Scientist: The target is the type I restriction enzyme R protein N terminus (HSDR_N) from Thermoflavifilum: MFSLQFPEFHFRIMNRGQQRYIFDRIRKRYVALTPEEWVRQHVLHYLIDVAGYPSGLMAVEKRIPGHSQSRRADIVVYDPDLQPWMVVECKAPDVPLQEDTLMQIAGYNFPLQARYLFITNGHTCWLCDGHAHPPALLNQLPPWPGSQAST

The starting design is a 75-residue minibinder: MSNEERKEKVTDELEKALEEDKPKEEVKKLLQEIQKREGFSEETQKEVEEFIDKTDDPLEILNFFFEVYFALMAQ

A model of the two together, with the target as the first chain:
């Protein structure tokens, strides 16, 4: 387990009546600002602005293939070949990360076959490399596979 | 003006309208003005008009408009 050091991100937050909304730059829409959404938006901004993951190859609340029950992965990051590379699950800050949570993200990933499984509540992060033998927990975000590897 | 600056300006205008709780008629007029300024095709303007007419919630109208606008700016 590890934690991320979130810088001060600039979010677009608006009030409408007694409800707060936050702009999601991947979904390109205002969504209700909940504790879970707050974590998700921090993670999204971190992945893009700090880790350098390409926003154009990210999806939020992606429908999972093969599920007729309209299940959705929280965040999916794609590799340069447009294959799922990392699946991310964001929880509200007061939700502890437990074994059941890992099993949930593993279930979402089975049809996607992403290499990395990442789960966080904003305080604690779990990151698994599912291609390691045995599967390994990592202590930092991996570089995106299409980033400047050679010139 | 860059595409990012144009997106920022449009986003600011729509965000303000939502925060001020503008009635649907004023939101519709604002969206019509933005579409003309940003050069939306007549076909796209008709599609937006049809969505506005069938939708009561200004938030859903503006979220639909964001989806259309950002798709056009990505071309």
């Amino acid at each position: 387990m590890f934690s991320l050091q979130f810088p001060e991100f600039h979010f677009r937050i608006m009030n409408r009546g007694q409800q707060r909304y936050i702009f999601d730059r991947i979904r390109k829409r205002y969504v209700a600002l909940t504790p879970e959404e707050w974590v998700r938006q921090h993670v999204l901004h971190y992945l893009i602005d700090v880790a350098g993951y390409p926003s154009g190859l990210m999806a939020v609340e992606k429908r999972i293939p093969g599920h007729s029950q309209s299940r959705r992965a929280d965040i999916v990051v794609y590799d340069p070949d447009l294959q799922p590379w990392m699946v991310v699950e964001c929880k509200a800050p007061d939700v502890p990360l437990q074994e059941d949570t890992l099993m949930q993200i593993a279930g979402y990933n089975f049809p996607l076959q992403a290499r990395y499984l990442f789960i966080t509540n904003g305080h604690t992060c779990w990151l698994c490399d599912g291609h390691a033998h045995p599967p390994a927990l990592l202590n930092q975000l991996p570089p995106w596979p299409g980033s400047q590897a050679s010139t | 003006m860059s595409n990012e600056e144009r997106k920022e300006k449009v986003t600011d205008e729509l965000e303000k309208a939502l925060e001020e709780d503008k009635p649907k008629e004023e939101v519709k007029k604002l969206l019509q003005e933005i579409q003309k300024r940003e050069g939306f095709s007549e076909e796209t303007q008709k599609e937006v008009e049809e969505f506005i007419d069938k939708t009561d919630d200004p938030l859903e109208i503006l979220n639909f408009f964001f989806e259309v606008y950002f798709a056009l700016m990505a071309q």

How does it sit?

Colleague: All structures and binding outcomes here are computed predictions, not measurements. Binder helices 1 and 4 lie against the target's strands. On helix 1, E8, D12 and E15 form salt bridges with target R12, while L18 and E19 rest against target M14. On helix 4, N63 hydrogen-bonds to the backbone of target Y30, and F66 and F70 between them cover target F23, K28 and Y30. Binder D57 and E60 pair with target R16 and R29, respectively.

Scientist: The first trial makes the binder replacements L18A and N63D. What happens?

Colleague: Predicted binding is weaker, and no reliable pose emerges. Alanine offers less surface to target M14, and aspartate lacks the amide that can donate a hydrogen bond to the target backbone. Either could be responsible.

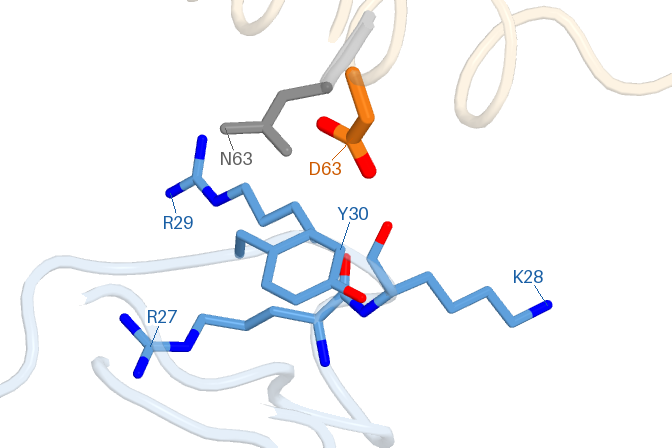
N63D beside target R27, K28, R29 and Y30, with the old side chain gray, the new one orange and target residues blue. Each close-up shows one of several predicted models, with close polar atoms joined by dashes; a bond that most other predictions lack is treated as absent in the text.

Scientist: What about N63Q with E67D?

Colleague: The pair is predicted to destabilize the complex, leaving the binder's placement uncertain. Glutamine keeps the amide but may be too long for the bond to target Y30. Binder E67, which only grazes target K28, shortens too, so the cause is unresolved.

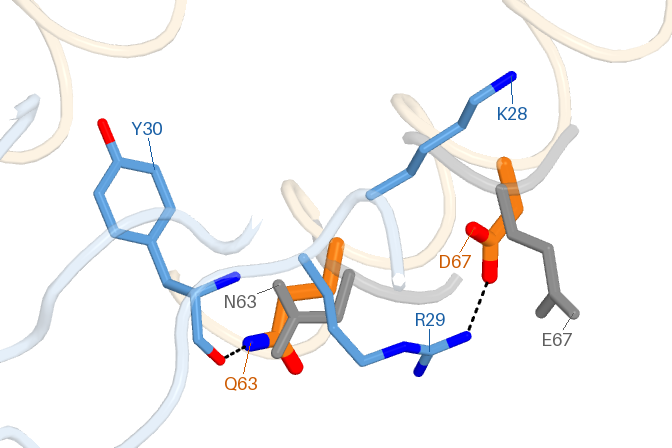
N63Q and E67D near target K28, R29 and Y30.

Scientist: And L18A with F70H?

Colleague: This is expected to be a weaker binder, again without a dependable pose. Both replacements reduce hydrophobic surface, one facing target M14 and the other target F23 and K28, which may explain it. The starting sequence remains the working design.

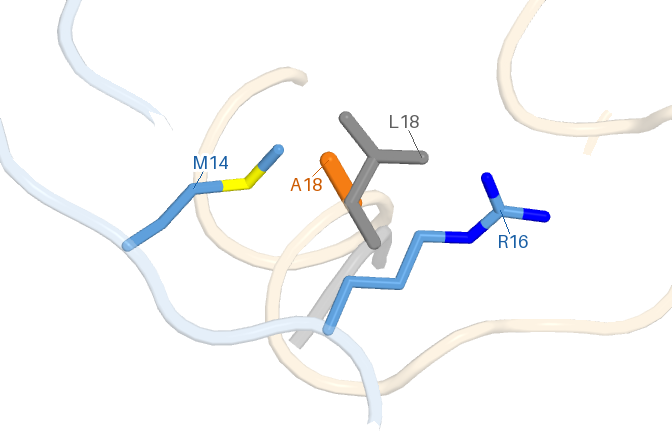
L18A near target M14 and R16, with the variant laid onto the earlier design's pose.

Scientist: How do D21E and F66L fare?

Colleague: They are predicted to stabilize the complex, and both enter the working design. Binder loop residue D21 hardly reaches target R16, whereas the longer E21 hydrogen-bonds to the backbone of target G17. Binder L66 gives up target F23 but keeps Y30. Binder E8, E19 and L62 also gain contacts, so the helices may settle more closely, though neither replacement can take sole credit.

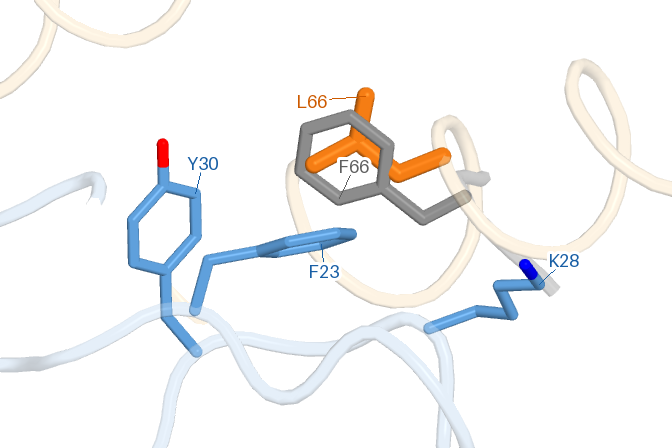
F66L among target F23, K28 and Y30.

Scientist: What comes of D53E and F70Y?

Colleague: Predicted binding is much stronger, and both are carried forward. Binder position 53, on helix 3, has no lasting target contact before or after. Binder Y70 lies against target F23 and K28, as phenylalanine does. A ring with a polar tip may suit that partly aromatic, partly charged patch, but the contacts don't explain so large a gain.

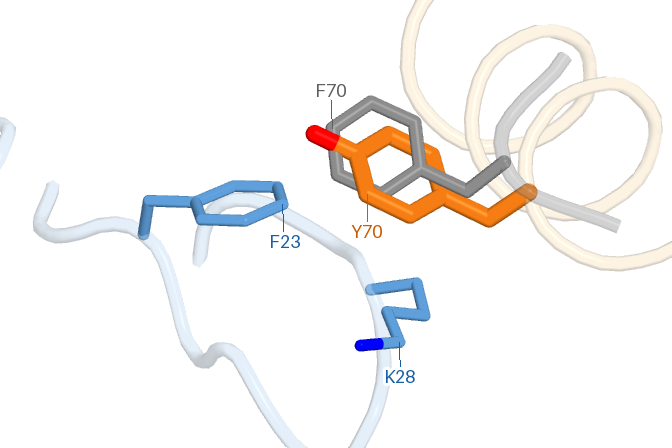
F70Y beside target F23 and K28.

Scientist: Then E67A with Y70M?

Colleague: That is expected to be a much weaker binder. In the working design, E67 lies along target K28 and forms a salt bridge with target R29, which alanine cannot do. Binder M70 still touches target F23 and K28, but has no flat ring. The lost charge, the lost ring or both may matter.

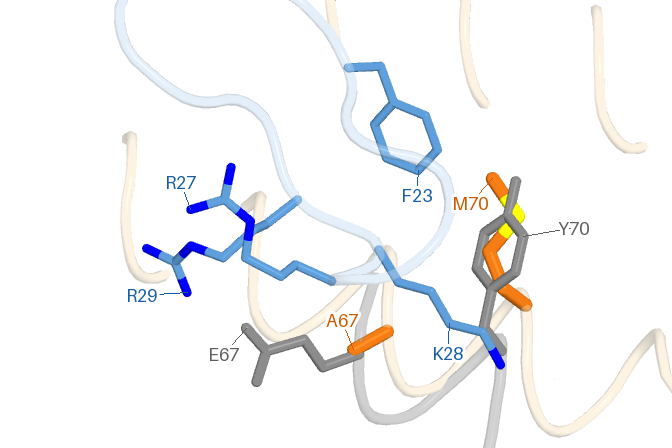
Y70M and E67A with target F23, R27, K28 and R29.

Scientist: What do E8V and D57G do?

Colleague: They are predicted to destabilize the complex greatly. Two salt bridges disappear, from binder E8 to target R12 and from binder D57 to target R16. Glycine may also loosen the loop leading into helix 4.

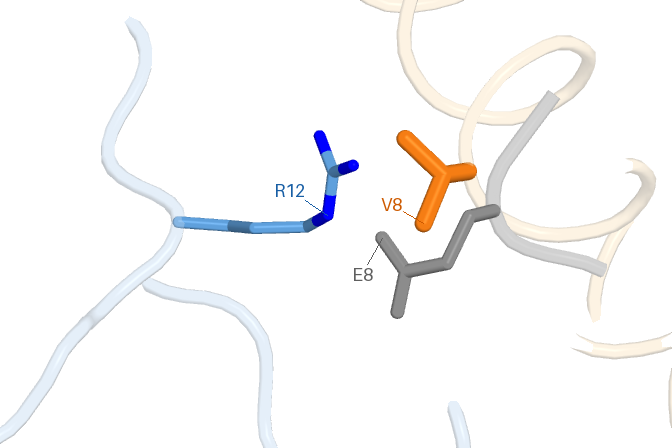
E8V next to target R12.

Scientist: And E8D with L66I?

Colleague: Predicted binding is weaker. Binder D8 keeps the salt bridge and backbone hydrogen bond with target R12, while I66 touches target F23 as well as Y30, so the contacts offer no clear reason. Isoleucine branches close to the backbone and may fit the helix less well.

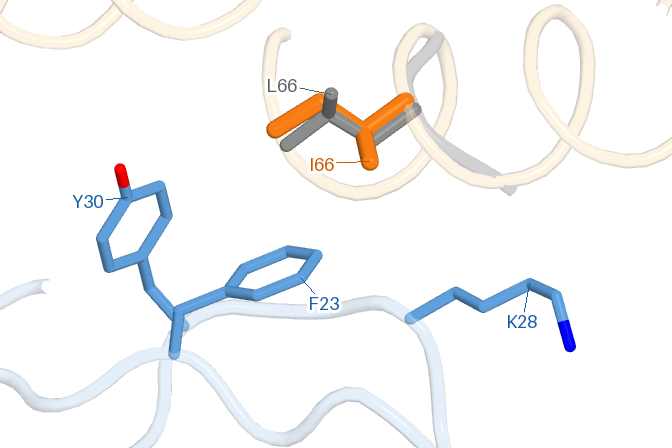
L66I with target F23, K28 and Y30.

Scientist: What about L62V alone?

Colleague: It is predicted to stabilize the complex and joins the working design. By now this helix 4 position has no persistent target contact with either side chain, and binder E21 loses its bond to target G17. The benefit might come from packing within the binder, but the contacts don't show it.

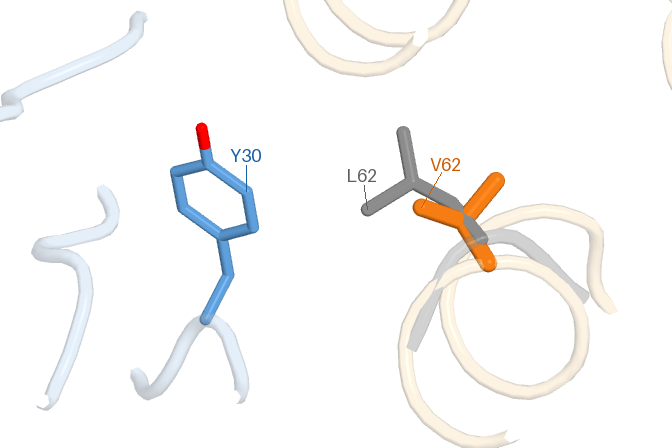
L62V with target Y30.

Scientist: How does E8K turn out?

Colleague: Predicted binding is about the same, so E8 stays. Lysine loses both bonds to target R12 and merely brushes it, but binder D12 and E15 may be enough for that arginine. This casts suspicion on D57G in the earlier pair, although E8V is not tested alone.

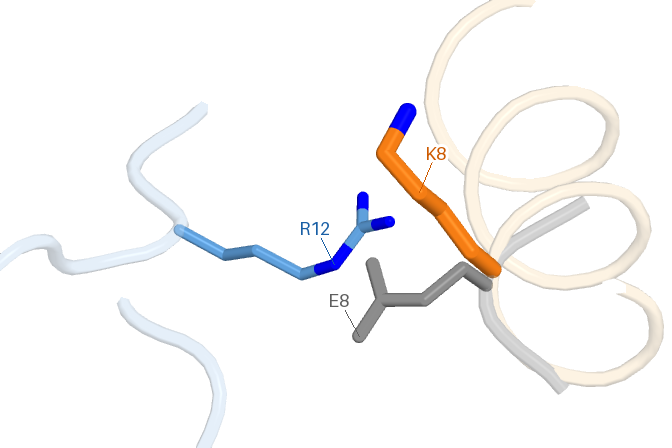
E8K beside target R12.

Scientist: What happens with E15Y and N63W?

Colleague: The variant is expected to be a far weaker binder, and it cannot be placed with confidence. In the working design, E15 bonds to target R12 and Y30, while N63 fits against target R29 and Y30. Large rings probably crowd this region and disrupt its hydrogen bonds.

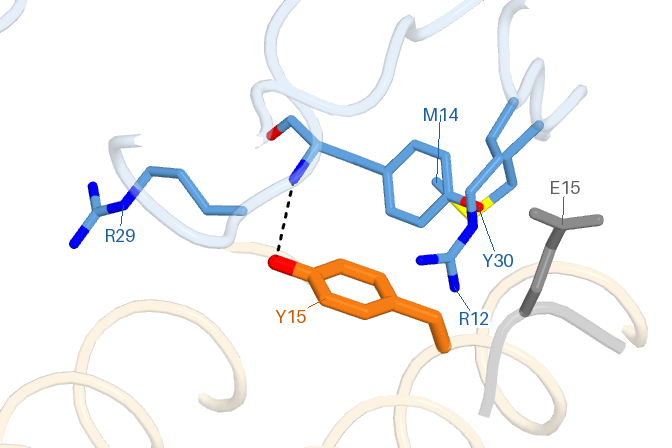
E15Y with target R12, M14, R29 and Y30.

Scientist: And E15Q with L66I?

Colleague: Predicted binding is much weaker. Binder Q15 trades the salt bridge with target R12 for a hydrogen bond, keeps target M14 and Y30, and adds a bond to the backbone of target I13. Binder I66 reaches target F23 and K28 besides Y30. Extra contacts evidently need not mean a better fit.

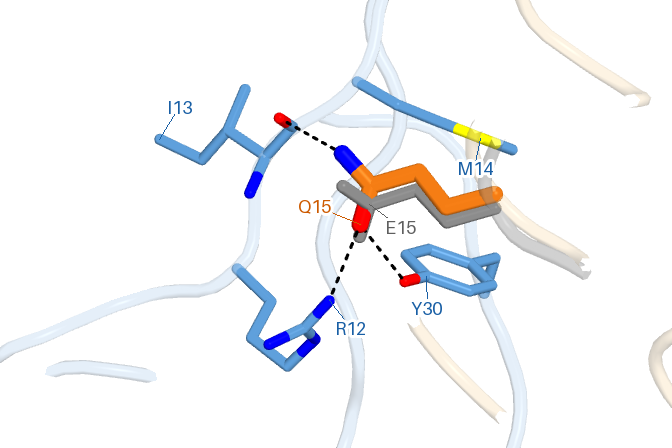
E15Q near target R12, I13, M14 and Y30.

Scientist: What does E19I do?

Colleague: It leaves predicted binding essentially unchanged and is not kept. Both side chains rest on target M14 from helix 1, suggesting that this contact needs no charge.

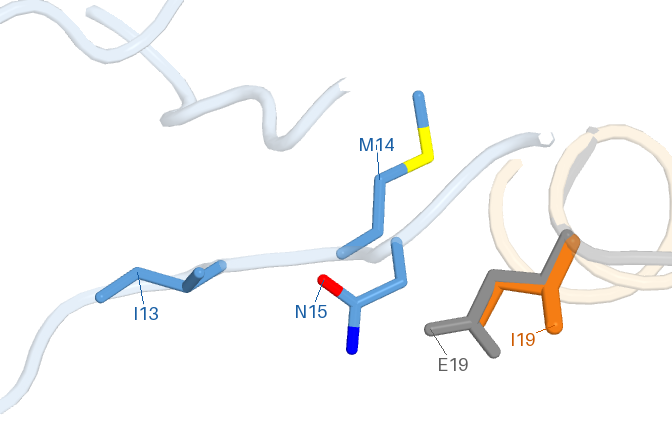
E19I beside target I13, M14 and N15.

Scientist: And E15Q by itself?

Colleague: The complex is predicted to be about as stable, so E15 stays. Glutamine again hydrogen-bonds to target R12, Y30 and the I13 backbone, apparently making up for the salt bridge. That points to L66I, alone or in combination with Q15, as the source of the pair's large loss.

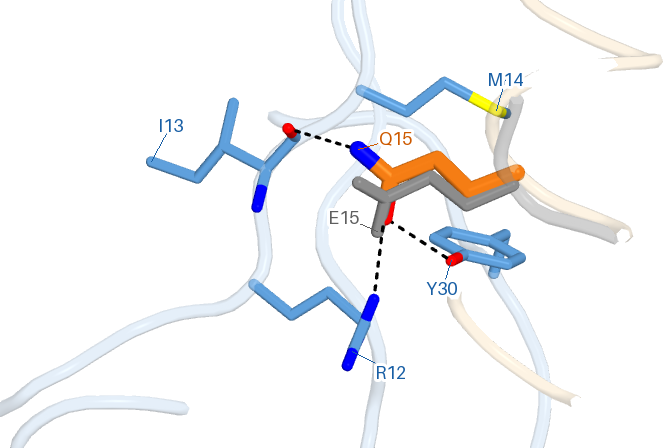
E15Q with target R12, I13, M14 and Y30.

Scientist: How about P58E and E67Y?

Colleague: They are predicted to destabilize the complex severely. Binder P58, at the start of helix 4, only skims target R16, and glutamate gains a salt bridge there. Binder Y67, however, loses the bridge to target R29 and most contact with target K28. As with E67A, removing that acid may be costly, though losing proline could also alter the helix start.

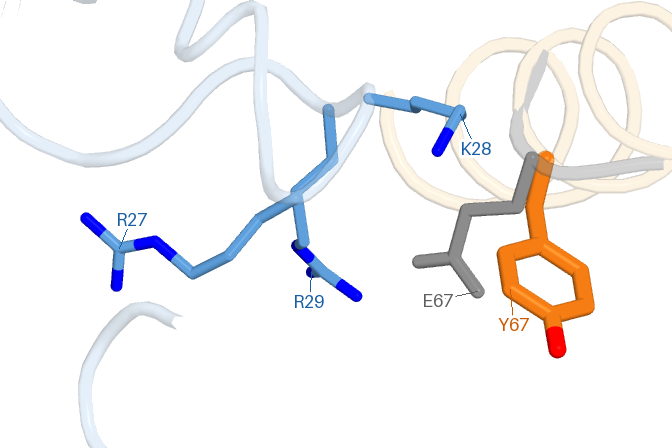
E67Y near target R27, K28 and R29.

Scientist: What follows from E19Y with L66A?

Colleague: Predicted binding is far weaker, with no trustworthy pose. Alanine probably leaves a gap where binder L66 meets target Y30. Binder position 19 tolerates isoleucine, but a tyrosine ring by target M14 may be another matter.

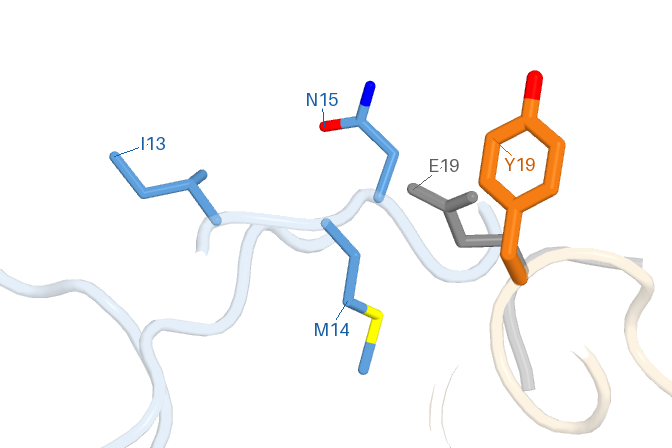
E19Y with target I13, M14 and N15.

Scientist: What is the effect of E21G?

Colleague: Predicted binding hardly changes, and the working design keeps E21. This loop glutamate now only brushes target R16 and G17, and glycine makes no lasting contact, so there seems to be little to lose. Binder L18 also slips off target R16 without evident cost.

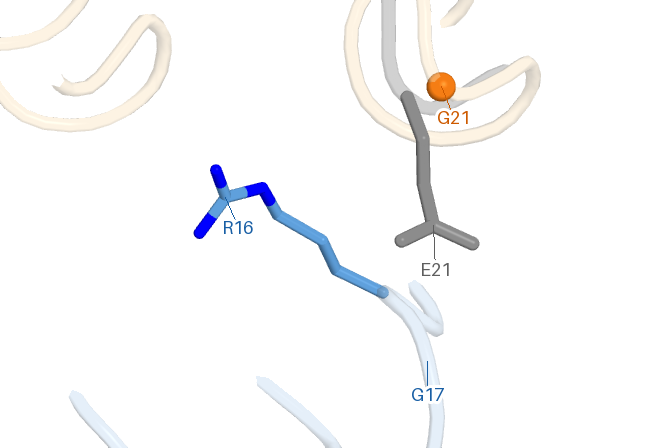
E21G near target R16 and G17.

Scientist: And L18A with E19K?

Colleague: This is expected to be a much weaker binder. Both positions still touch target M14, binder A18 exchanges leucine's packing against target R16 for a backbone hydrogen bond, and binder E21 gains contact with target R16 and G17. Alanine may cover target M14 too thinly, or lysine may be repelled by the arginine-rich surface. Every variant containing L18A loses ground, though always with a second replacement.

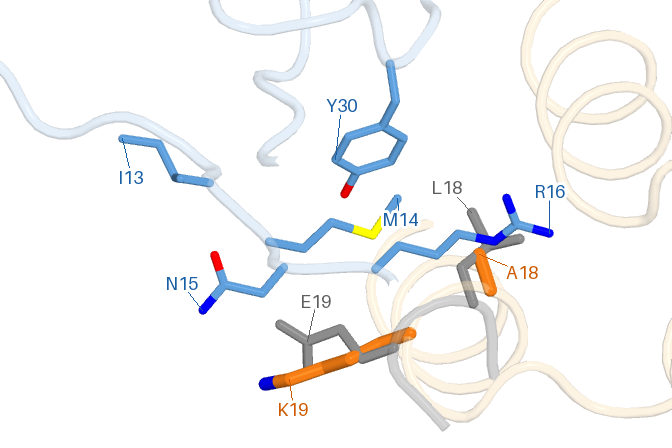
L18A and E19K with target I13, M14, N15, R16 and Y30.

Scientist: Which design comes out best overall?

Colleague: The one carrying D21E, D53E, L62V, F66L and F70Y. It is expected to be a far stronger binder than the starting design, and its interface is predicted with confidence. Its sequence is: MSNEERKEKVTDELEKALEEEKPKEEVKKLLQEIQKREGFSEETQKEVEEFIEKTDDPLEIVNFFLEVYYALMAQ

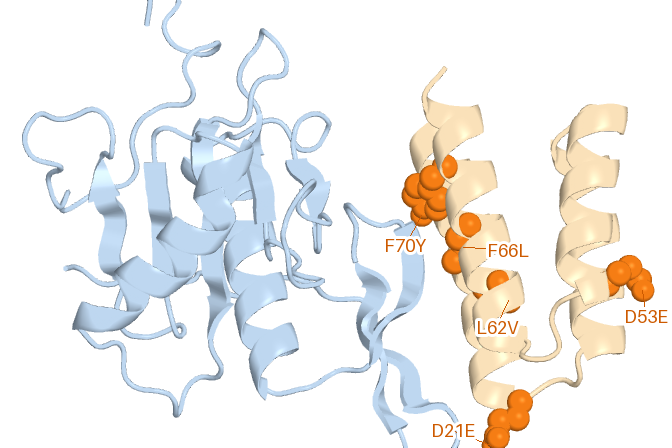
The whole final complex, with the target pale blue, the binder pale orange and the side chains that differ from the start as orange spheres.

Scientist: So what does this target want from a binder?

Colleague: The predictions favor acids facing its arginines, around a hydrophobic center. Binder D12 and E15 meet target R12, binder D57 meets target R16, and binder E67 meets target R29, although glutamine serves about as well at position 15. For packing, they favor leucine at binder position 18 against target M14, leucine at 66 against target Y30, and tyrosine at 70 over target F23 and K28. Binder position 63 seems to need asparagine's short amide for the backbone of target Y30, and valine does better than leucine at 62 without a lasting target contact.

Binder positions 8, 19 and 21 are more forgiving, accepting lysine, isoleucine and glycine, respectively. The predictions discourage alanine at 18, alanine or isoleucine at 66, bulky rings at 15 and 63, histidine or methionine at 70, and removing the acid at 57 or 67. Those warnings all come from paired replacements, so each position's share remains an inference.